Side-chain substitutions in a nanobody against a HicA family toxin

The target is a type II toxin-antitoxin system HicA family toxin from Bacteroidota.

Target sequence: MVRHISNIPLTTFRKFLESKGLKIIRTRGGHEIWSRKDLHRPVVMQSHISPVPEFIVNQILKTIGSNREELGRFMNS

Starting nanobody, numbered sequentially along the chain: EVQLVESGGGLVQPGGSLRLSCAASDYPVSARNMGWYRQAPGKGREFVAAILRSGSTNYADSVKGRFTISRDNSKNTVYLQMNSLRAEDTAVYYCAAIEDATSENDYWGQGTQVTVSS

The two are predicted to dock like this:
């Protein structure tokens, strides 16, 4: 069973984004901006705040076409 | 221009309570996700709690069950009720108005010091 995992460390979430094919395209003003060719817009998160706020995780997962189950499998692997 | 002013910090004994306030000007607190963050000396800034535009709340595991974020739109103010305080809660607490994951526009208050010590 894959459990919902909260309080995801910033470093772990970055690795998850990389595993989904995203790359950092810019860092500016305390934020890092990630993109992938198929995305209509880049995603934005705070670059030095850990854990990543849960509502930001949820919004990013939705934007990149992923879900909590994929994230949970990644974090358990 | 959005301005956020925190108040309510101070010195409190372990097990005690404080309520932090974040008064916003020129911007309705219901129009953005509002959050509390904290930073202890020599450490990175840590997410504490958020209240979304929808009214839904998020908490870091370290504060769940002890802290409650709330919003009073008539006073244009966000609150953080902190109960059962511990020494590790000692930090400067910042209020922030944060965009979703599509924008770089965050607004931060100046911070209010909370010290938990016997």

All structures and effects described here are computed predictions, and none has been confirmed by experiment.

Candidate 1. With four binder substitutions, asparagine 58 to glycine, aspartate 100 to glutamate, alanine 101 to leucine and serine 103 to arginine, binding probably deteriorates. In the starting design, Asn58 in CDR2 hydrogen-bonds to the backbone of target Phe55. Ala101 in CDR3 lies against target Ile56 and Ile60, and its backbone bonds to target Val44 and Gln59. Asp100 and Ser103 only graze the toxin. The variant cannot be placed reliably, so no single substitution can be blamed.

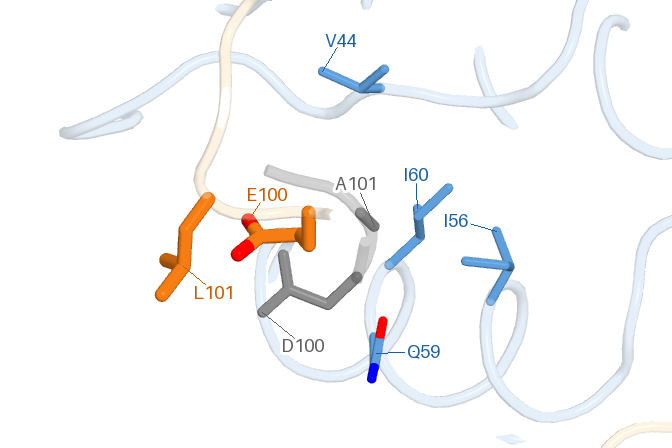
Alanine 101 to leucine and aspartate 100 to glutamate, overlaid on the earlier pose near target Val44, Ile56, Gln59 and Ile60, with old side chains gray, new ones orange and target residues blue. Each close-up shows one of several predicted models, with close polar atoms joined by dashes; only those that persist from model to model count as bonds in the text.

Candidate 2. With glutamate 104 to asparagine in CDR3, predicted recognition of the target is poorer than in the working design, which is still the starting nanobody. Glu104 forms salt bridges with target Arg26 and Arg28 and rests against target His31 and Ile33. Asparagine is shorter and uncharged, presumably a weaker partner for this basic patch, and no convincing complex emerges.

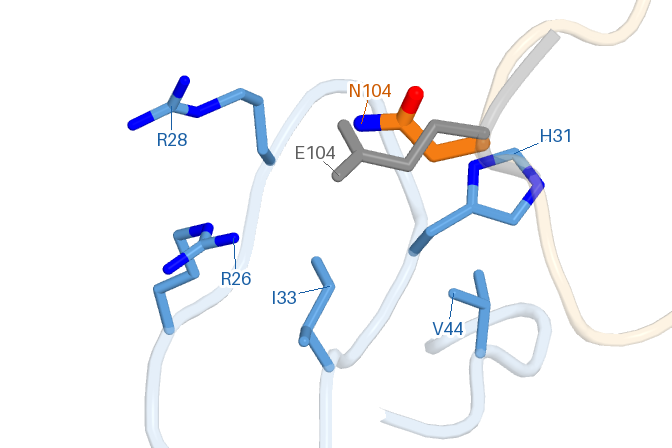
Glutamate 104 to asparagine, with target Arg26, Arg28, His31 and Ile33.

Candidate 3. Changing the binder's asparagine 58 to phenylalanine is predicted to reduce affinity. The ring cannot replace the amide's hydrogen bond to the backbone of target Phe55, and it may also be too bulky here. That is an inference from the starting pose, since the variant's own is uncertain.

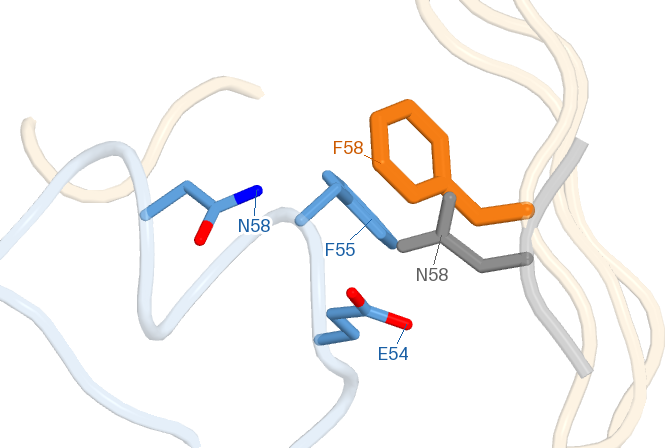
Binder asparagine 58 to phenylalanine, with the target's Glu54, Phe55 and Asn58.

Candidate 4. For the isoleucine 98 to threonine variant, binding probably weakens. Ile98 in CDR3 is one of several binder side chains around target Phe55, along with Asn33, Ala50 and Leu52. Threonine keeps the branching but is smaller and more polar, so it likely covers the ring less well. The variant has no dependable placement.

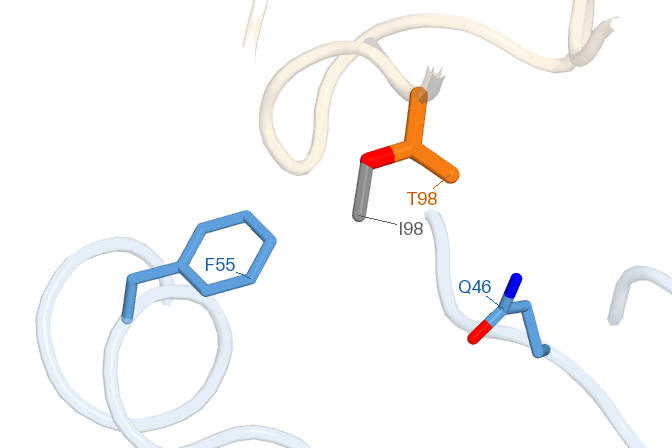
Isoleucine 98 to threonine, with target Gln46 and Phe55.

Candidate 5. With tyrosine 59 to alanine, aspartate 100 to threonine, alanine 101 to methionine and aspartate 106 to glutamine, modelled recognition is about equal to that of the working design, which stays unchanged. Thr100 now lies against target Ile56 and hydrogen-bonds to target Gln59, Met101 meets target Arg41, and the binder's Phe47 reaches target Phe55. In exchange, the contacts of Ala101 disappear, as do the hydrogen bonds from Asp106 to target His31 and Gln46. Binder position 59 loses its slight touch on target Asn7, and binder Asn58, Asp61 and Glu104 also give up contacts. Gains and losses apparently offset each other.

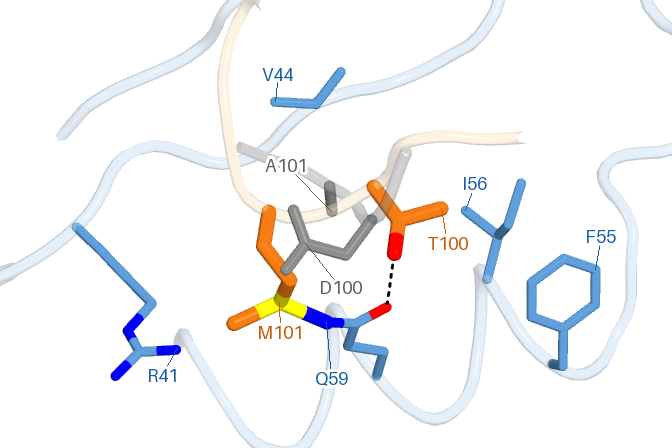
Alanine 101 to methionine and aspartate 100 to threonine, with the old binder overlaid on the new pose near target Arg41, Val44, Ile56 and Gln59.

Candidate 6. Tyrosine 59 to tryptophan in CDR2 is computed to be roughly affinity-neutral and is not kept. The tyrosine only brushes target Asn7, and the tryptophan makes no consistent contact. Nearby, binder Asp61 loses a hydrogen bond to Asn7 at little apparent cost. The larger ring seems to have nothing to press against.

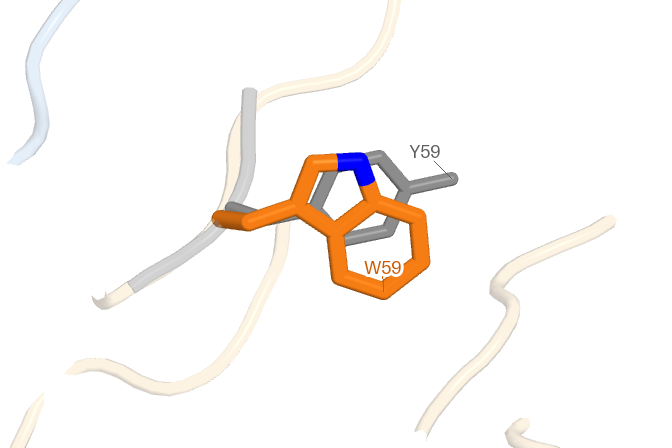
Tyrosine 59 to tryptophan, with no target residue close enough to draw.

Candidate 7. For the variant with asparagine 33 to tyrosine, isoleucine 98 to threonine, serine 103 to alanine and aspartate 106 to asparagine, binding probably deteriorates. Binder positions 33 and 98 both border target Phe55, Ser103 is peripheral, and Asp106 bonds to target His31 and Gln46. The new complex is too uncertain to read. Thr98 is already unfavorable alone, so we learn little about the other three.

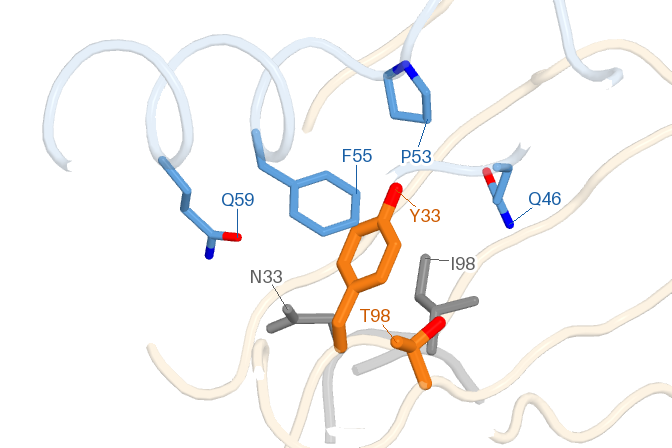
Asparagine 33 to tyrosine and isoleucine 98 to threonine, overlaid on the earlier pose near target Gln46, Pro53, Phe55 and Gln59.

Candidate 8. With aspartate 106 to valine in CDR3, predicted recognition falls below that of the working design. Valine has no side-chain group to bond with target His31 or Gln46, and no clear pose results. Candidate 5 loses the same bonds with glutamine and holds level, though with other substitutions present, so the trouble may partly be a branched, nonpolar group in a polar site.

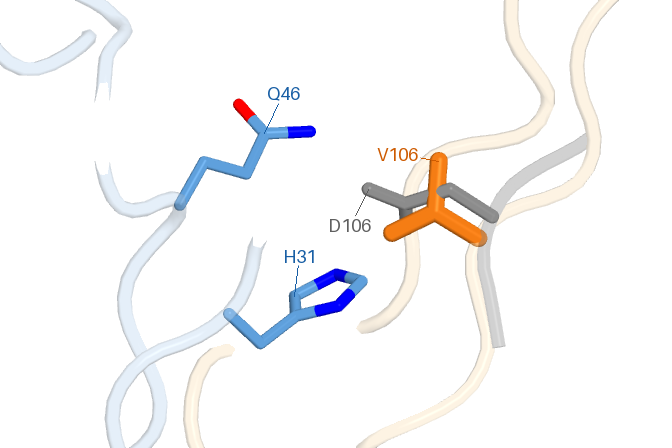
Aspartate 106 to valine, with target His31 and Gln46.

Candidate 9. Alanine 50 to leucine in CDR2 is classed as affinity-reducing in the prediction. The alanine's methyl group already touches target Phe55. Leucine would suit an aromatic neighbor chemically, but there is probably no room for it, and the nanobody no longer settles into a credible position.

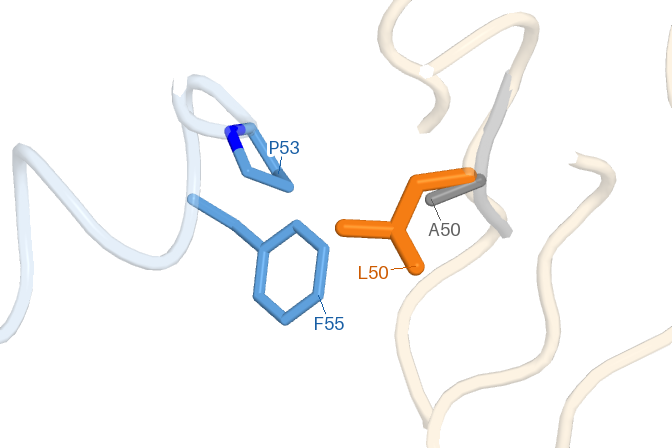
Alanine 50 to leucine, overlaid on the earlier pose near target Pro53 and Phe55.

Candidate 10. When the binder's asparagine 58 goes to glutamine, binding probably improves by a large margin. Gln58 keeps the hydrogen bond to the backbone of target Phe55 and also lies against both Glu54 and Phe55 in the target's helix. The extra methylene seems to add contact surface while preserving the amide that phenylalanine lacks. This becomes the working design.

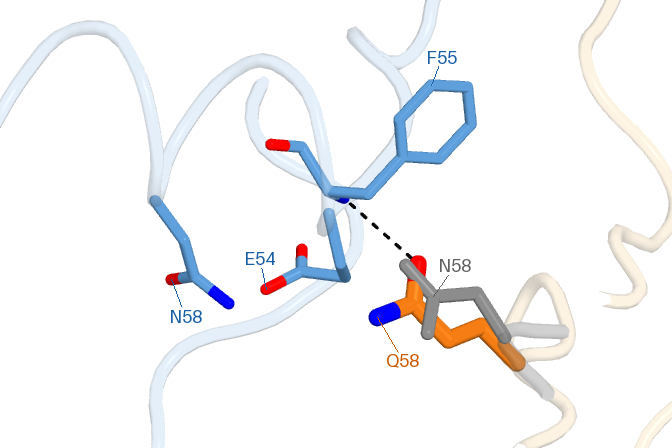
Binder asparagine 58 to glutamine, with the target's Glu54, Phe55 and Asn58.

Candidate 11. With alanine 31 to serine in CDR1, expected recognition is about the same as in the working design. Neither side chain stays in contact with the toxin, so the added hydroxyl presumably finds only solvent. The substitution is not carried forward.

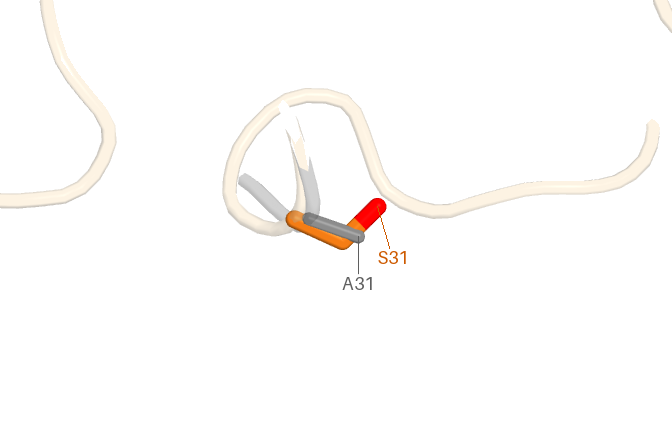
Alanine 31 to serine, with no target residue close enough to draw.

Candidate 12. Threonine 102 to asparagine in CDR3 is predicted to lower affinity. Both side chains rest against target Arg41. Elsewhere, binder Glu104 gains a salt bridge to target Arg28, which it lacks in the current working design, while binder Asp61 loses its hydrogen bond to target Ser6. These contacts do not clearly explain the decline.

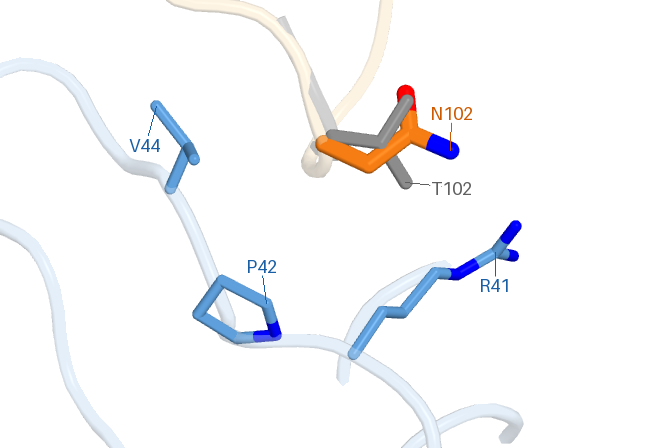
Threonine 102 to asparagine, with target Arg41, Pro42 and Val44.

Candidate 13. For the asparagine 33 to aspartate variant, binding probably deteriorates sharply. Asn33 in CDR1 sits against target Phe55, and aspartate has nearly the same shape, which points to the charge. A carboxylate is likely costly to bury beside a nonpolar ring. The prediction yields no trustworthy arrangement of the two proteins.

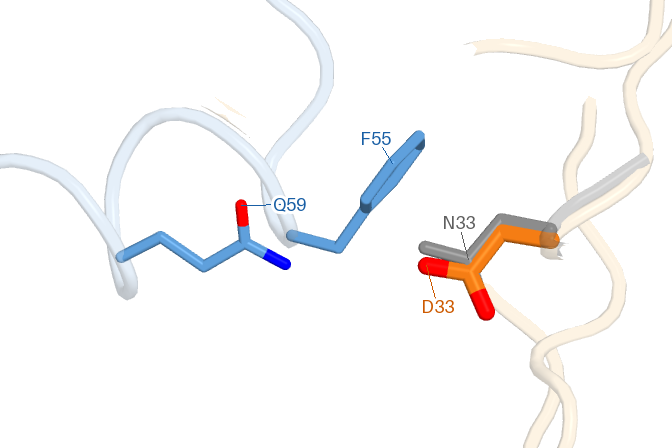
Asparagine 33 to aspartate, with target Phe55 and Gln59.

Candidate 14. With glutamine 58 to isoleucine, isoleucine 98 to leucine, threonine 102 to glutamate and glutamate 104 to serine, modelled recognition is far poorer than in the working design. The substitutions remove the amide that bonds to target Phe55, reshape another neighbor of that ring, put a charge by target Arg41 and shorten the side chain against target His31 and Ile33. The pose is unresolved, and their contributions cannot be separated.

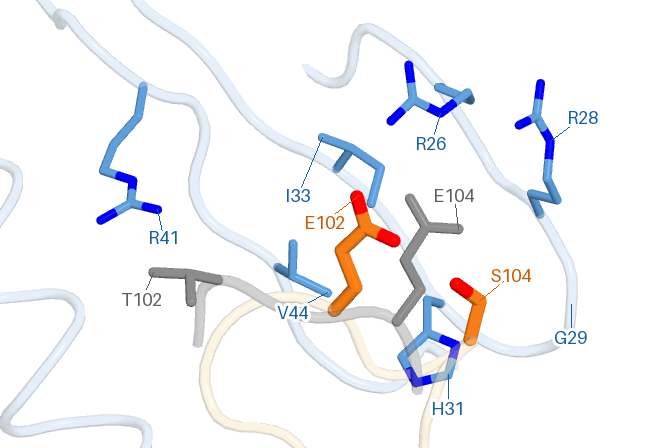
Glutamate 104 to serine and threonine 102 to glutamate, overlaid on the earlier pose near target Arg26, Arg28, His31, Ile33 and Arg41.

Candidate 15. The combination of alanine 31 to serine, arginine 32 to methionine, tyrosine 59 to tryptophan and serine 103 to threonine is predicted to enhance affinity. Binder positions 31 and 32 stay clear of the toxin before and after. Trp59 gains a hydrogen bond to target Asn7, though through its backbone, and Thr103 skims target Val44 without the serine's light touch on target His31. Ser31 and Trp59 each make little difference alone, the latter in the starting design. The contacts do not settle where the gain comes from, and all four substitutions enter the working design.

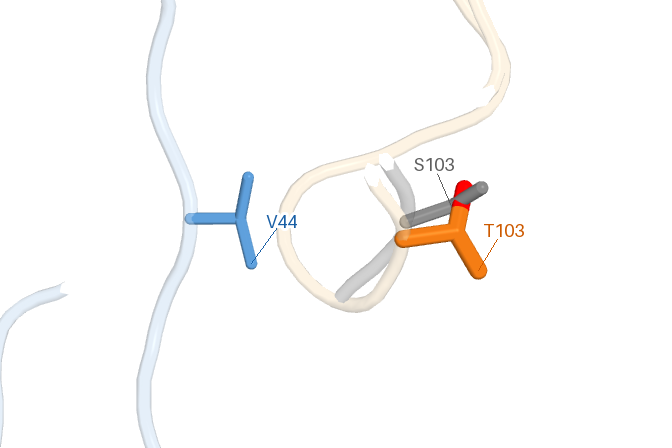
Serine 103 to threonine, with target Val44.

Candidate 16. For the variant with alanine 50 to isoleucine, alanine 101 to serine, threonine 103 to phenylalanine and aspartate 106 to phenylalanine, binding probably becomes much weaker. Ile50 adds bulk by target Phe55, and Ser101 brings a hydroxyl toward target Ile56 and Ile60. Phe103 introduces a ring near target Val44, while Phe106 gives up the bonds to target His31 and Gln46. Positions 50 and 106 are already sensitive to single substitutions, but without a reliable pose the blame remains shared.

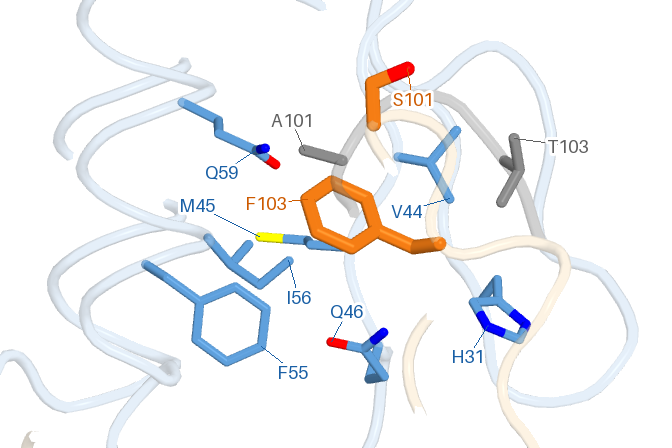
Alanine 101 to serine and threonine 103 to phenylalanine, overlaid on the earlier pose near target His31, Val44, Gln46, Ile56 and Gln59.

Candidate 17. With leucine 52 to glutamine in CDR2, predicted recognition is far below that of the working design. Gln52 still touches target Phe55, although binder Asp106 no longer lies against target His31. The contacts change little for so large a drop. Most likely a polar amide is a poor replacement for leucine's hydrocarbon surface against the ring.

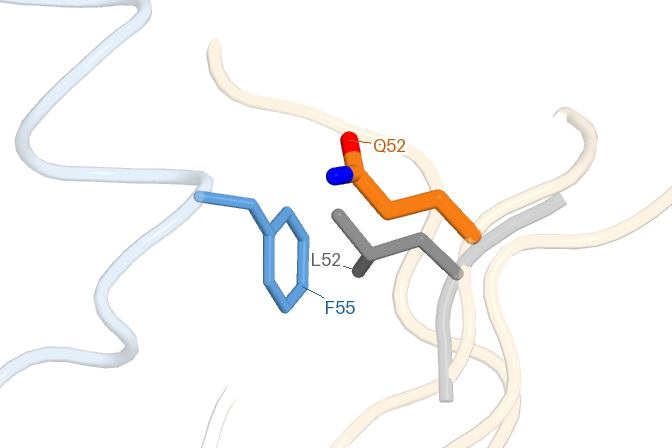
Leucine 52 to glutamine, with target Phe55.

The best design overall is candidate 15, which carries Ser31, Met32, Gln58, Trp59 and Thr103. It is predicted to bind far better than the starting nanobody, with moderate confidence in the modelled interface.

Final sequence: EVQLVESGGGLVQPGGSLRLSCAASDYPVSSMNMGWYRQAPGKGREFVAAILRSGSTQWADSVKGRFTISRDNSKNTVYLQMNSLRAEDTAVYYCAAIEDATTENDYWGQGTQVTVSS

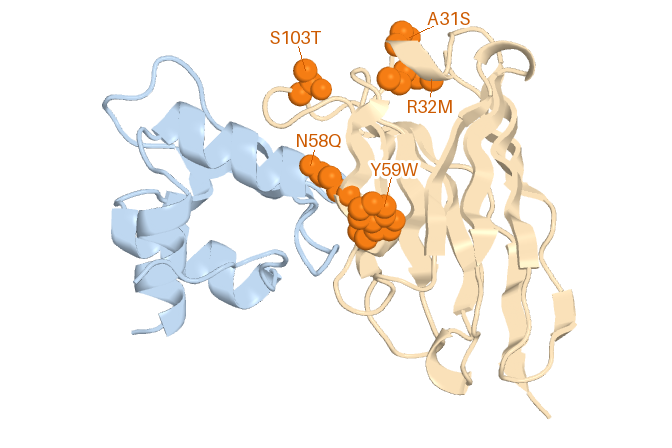
The whole final complex, with the target pale blue, the binder pale orange and the side chains that differ from the start as orange spheres.

What the predictions favor above all is a close, uncharged fit around target Phe55. On the binder, that means a neutral Asn33, a small Ala50, hydrophobic Leu52 and Ile98, and a Gln58 that both lies along the helix and bonds to its backbone. They disfavor a negative charge at 33, extra bulk at 50, polar replacements at 52 or 98, and phenylalanine at 58.

In CDR3, they favor the acidic Glu104 by target Arg26, His31 and Ile33, and the hydrogen-bonding Asp106 by target His31 and Gln46. Asparagine at 104, valine at 106 and asparagine in place of Thr102 are best avoided. Ala101 pairs its backbone with target Val44 and fits against target Ile56 and Ile60, although it is never varied alone.

The framework completes the modelled interface, untested by substitution. Binder Tyr37, Phe47 and Trp108 cover target Ile49, Pro51 and Pro53, the backbone of binder Arg45 pairs with target Ser50, and binder Asp61 bonds to target Ser6 and Asn7. Peripheral binder positions such as 31 and 59 appear to leave the most room for variation.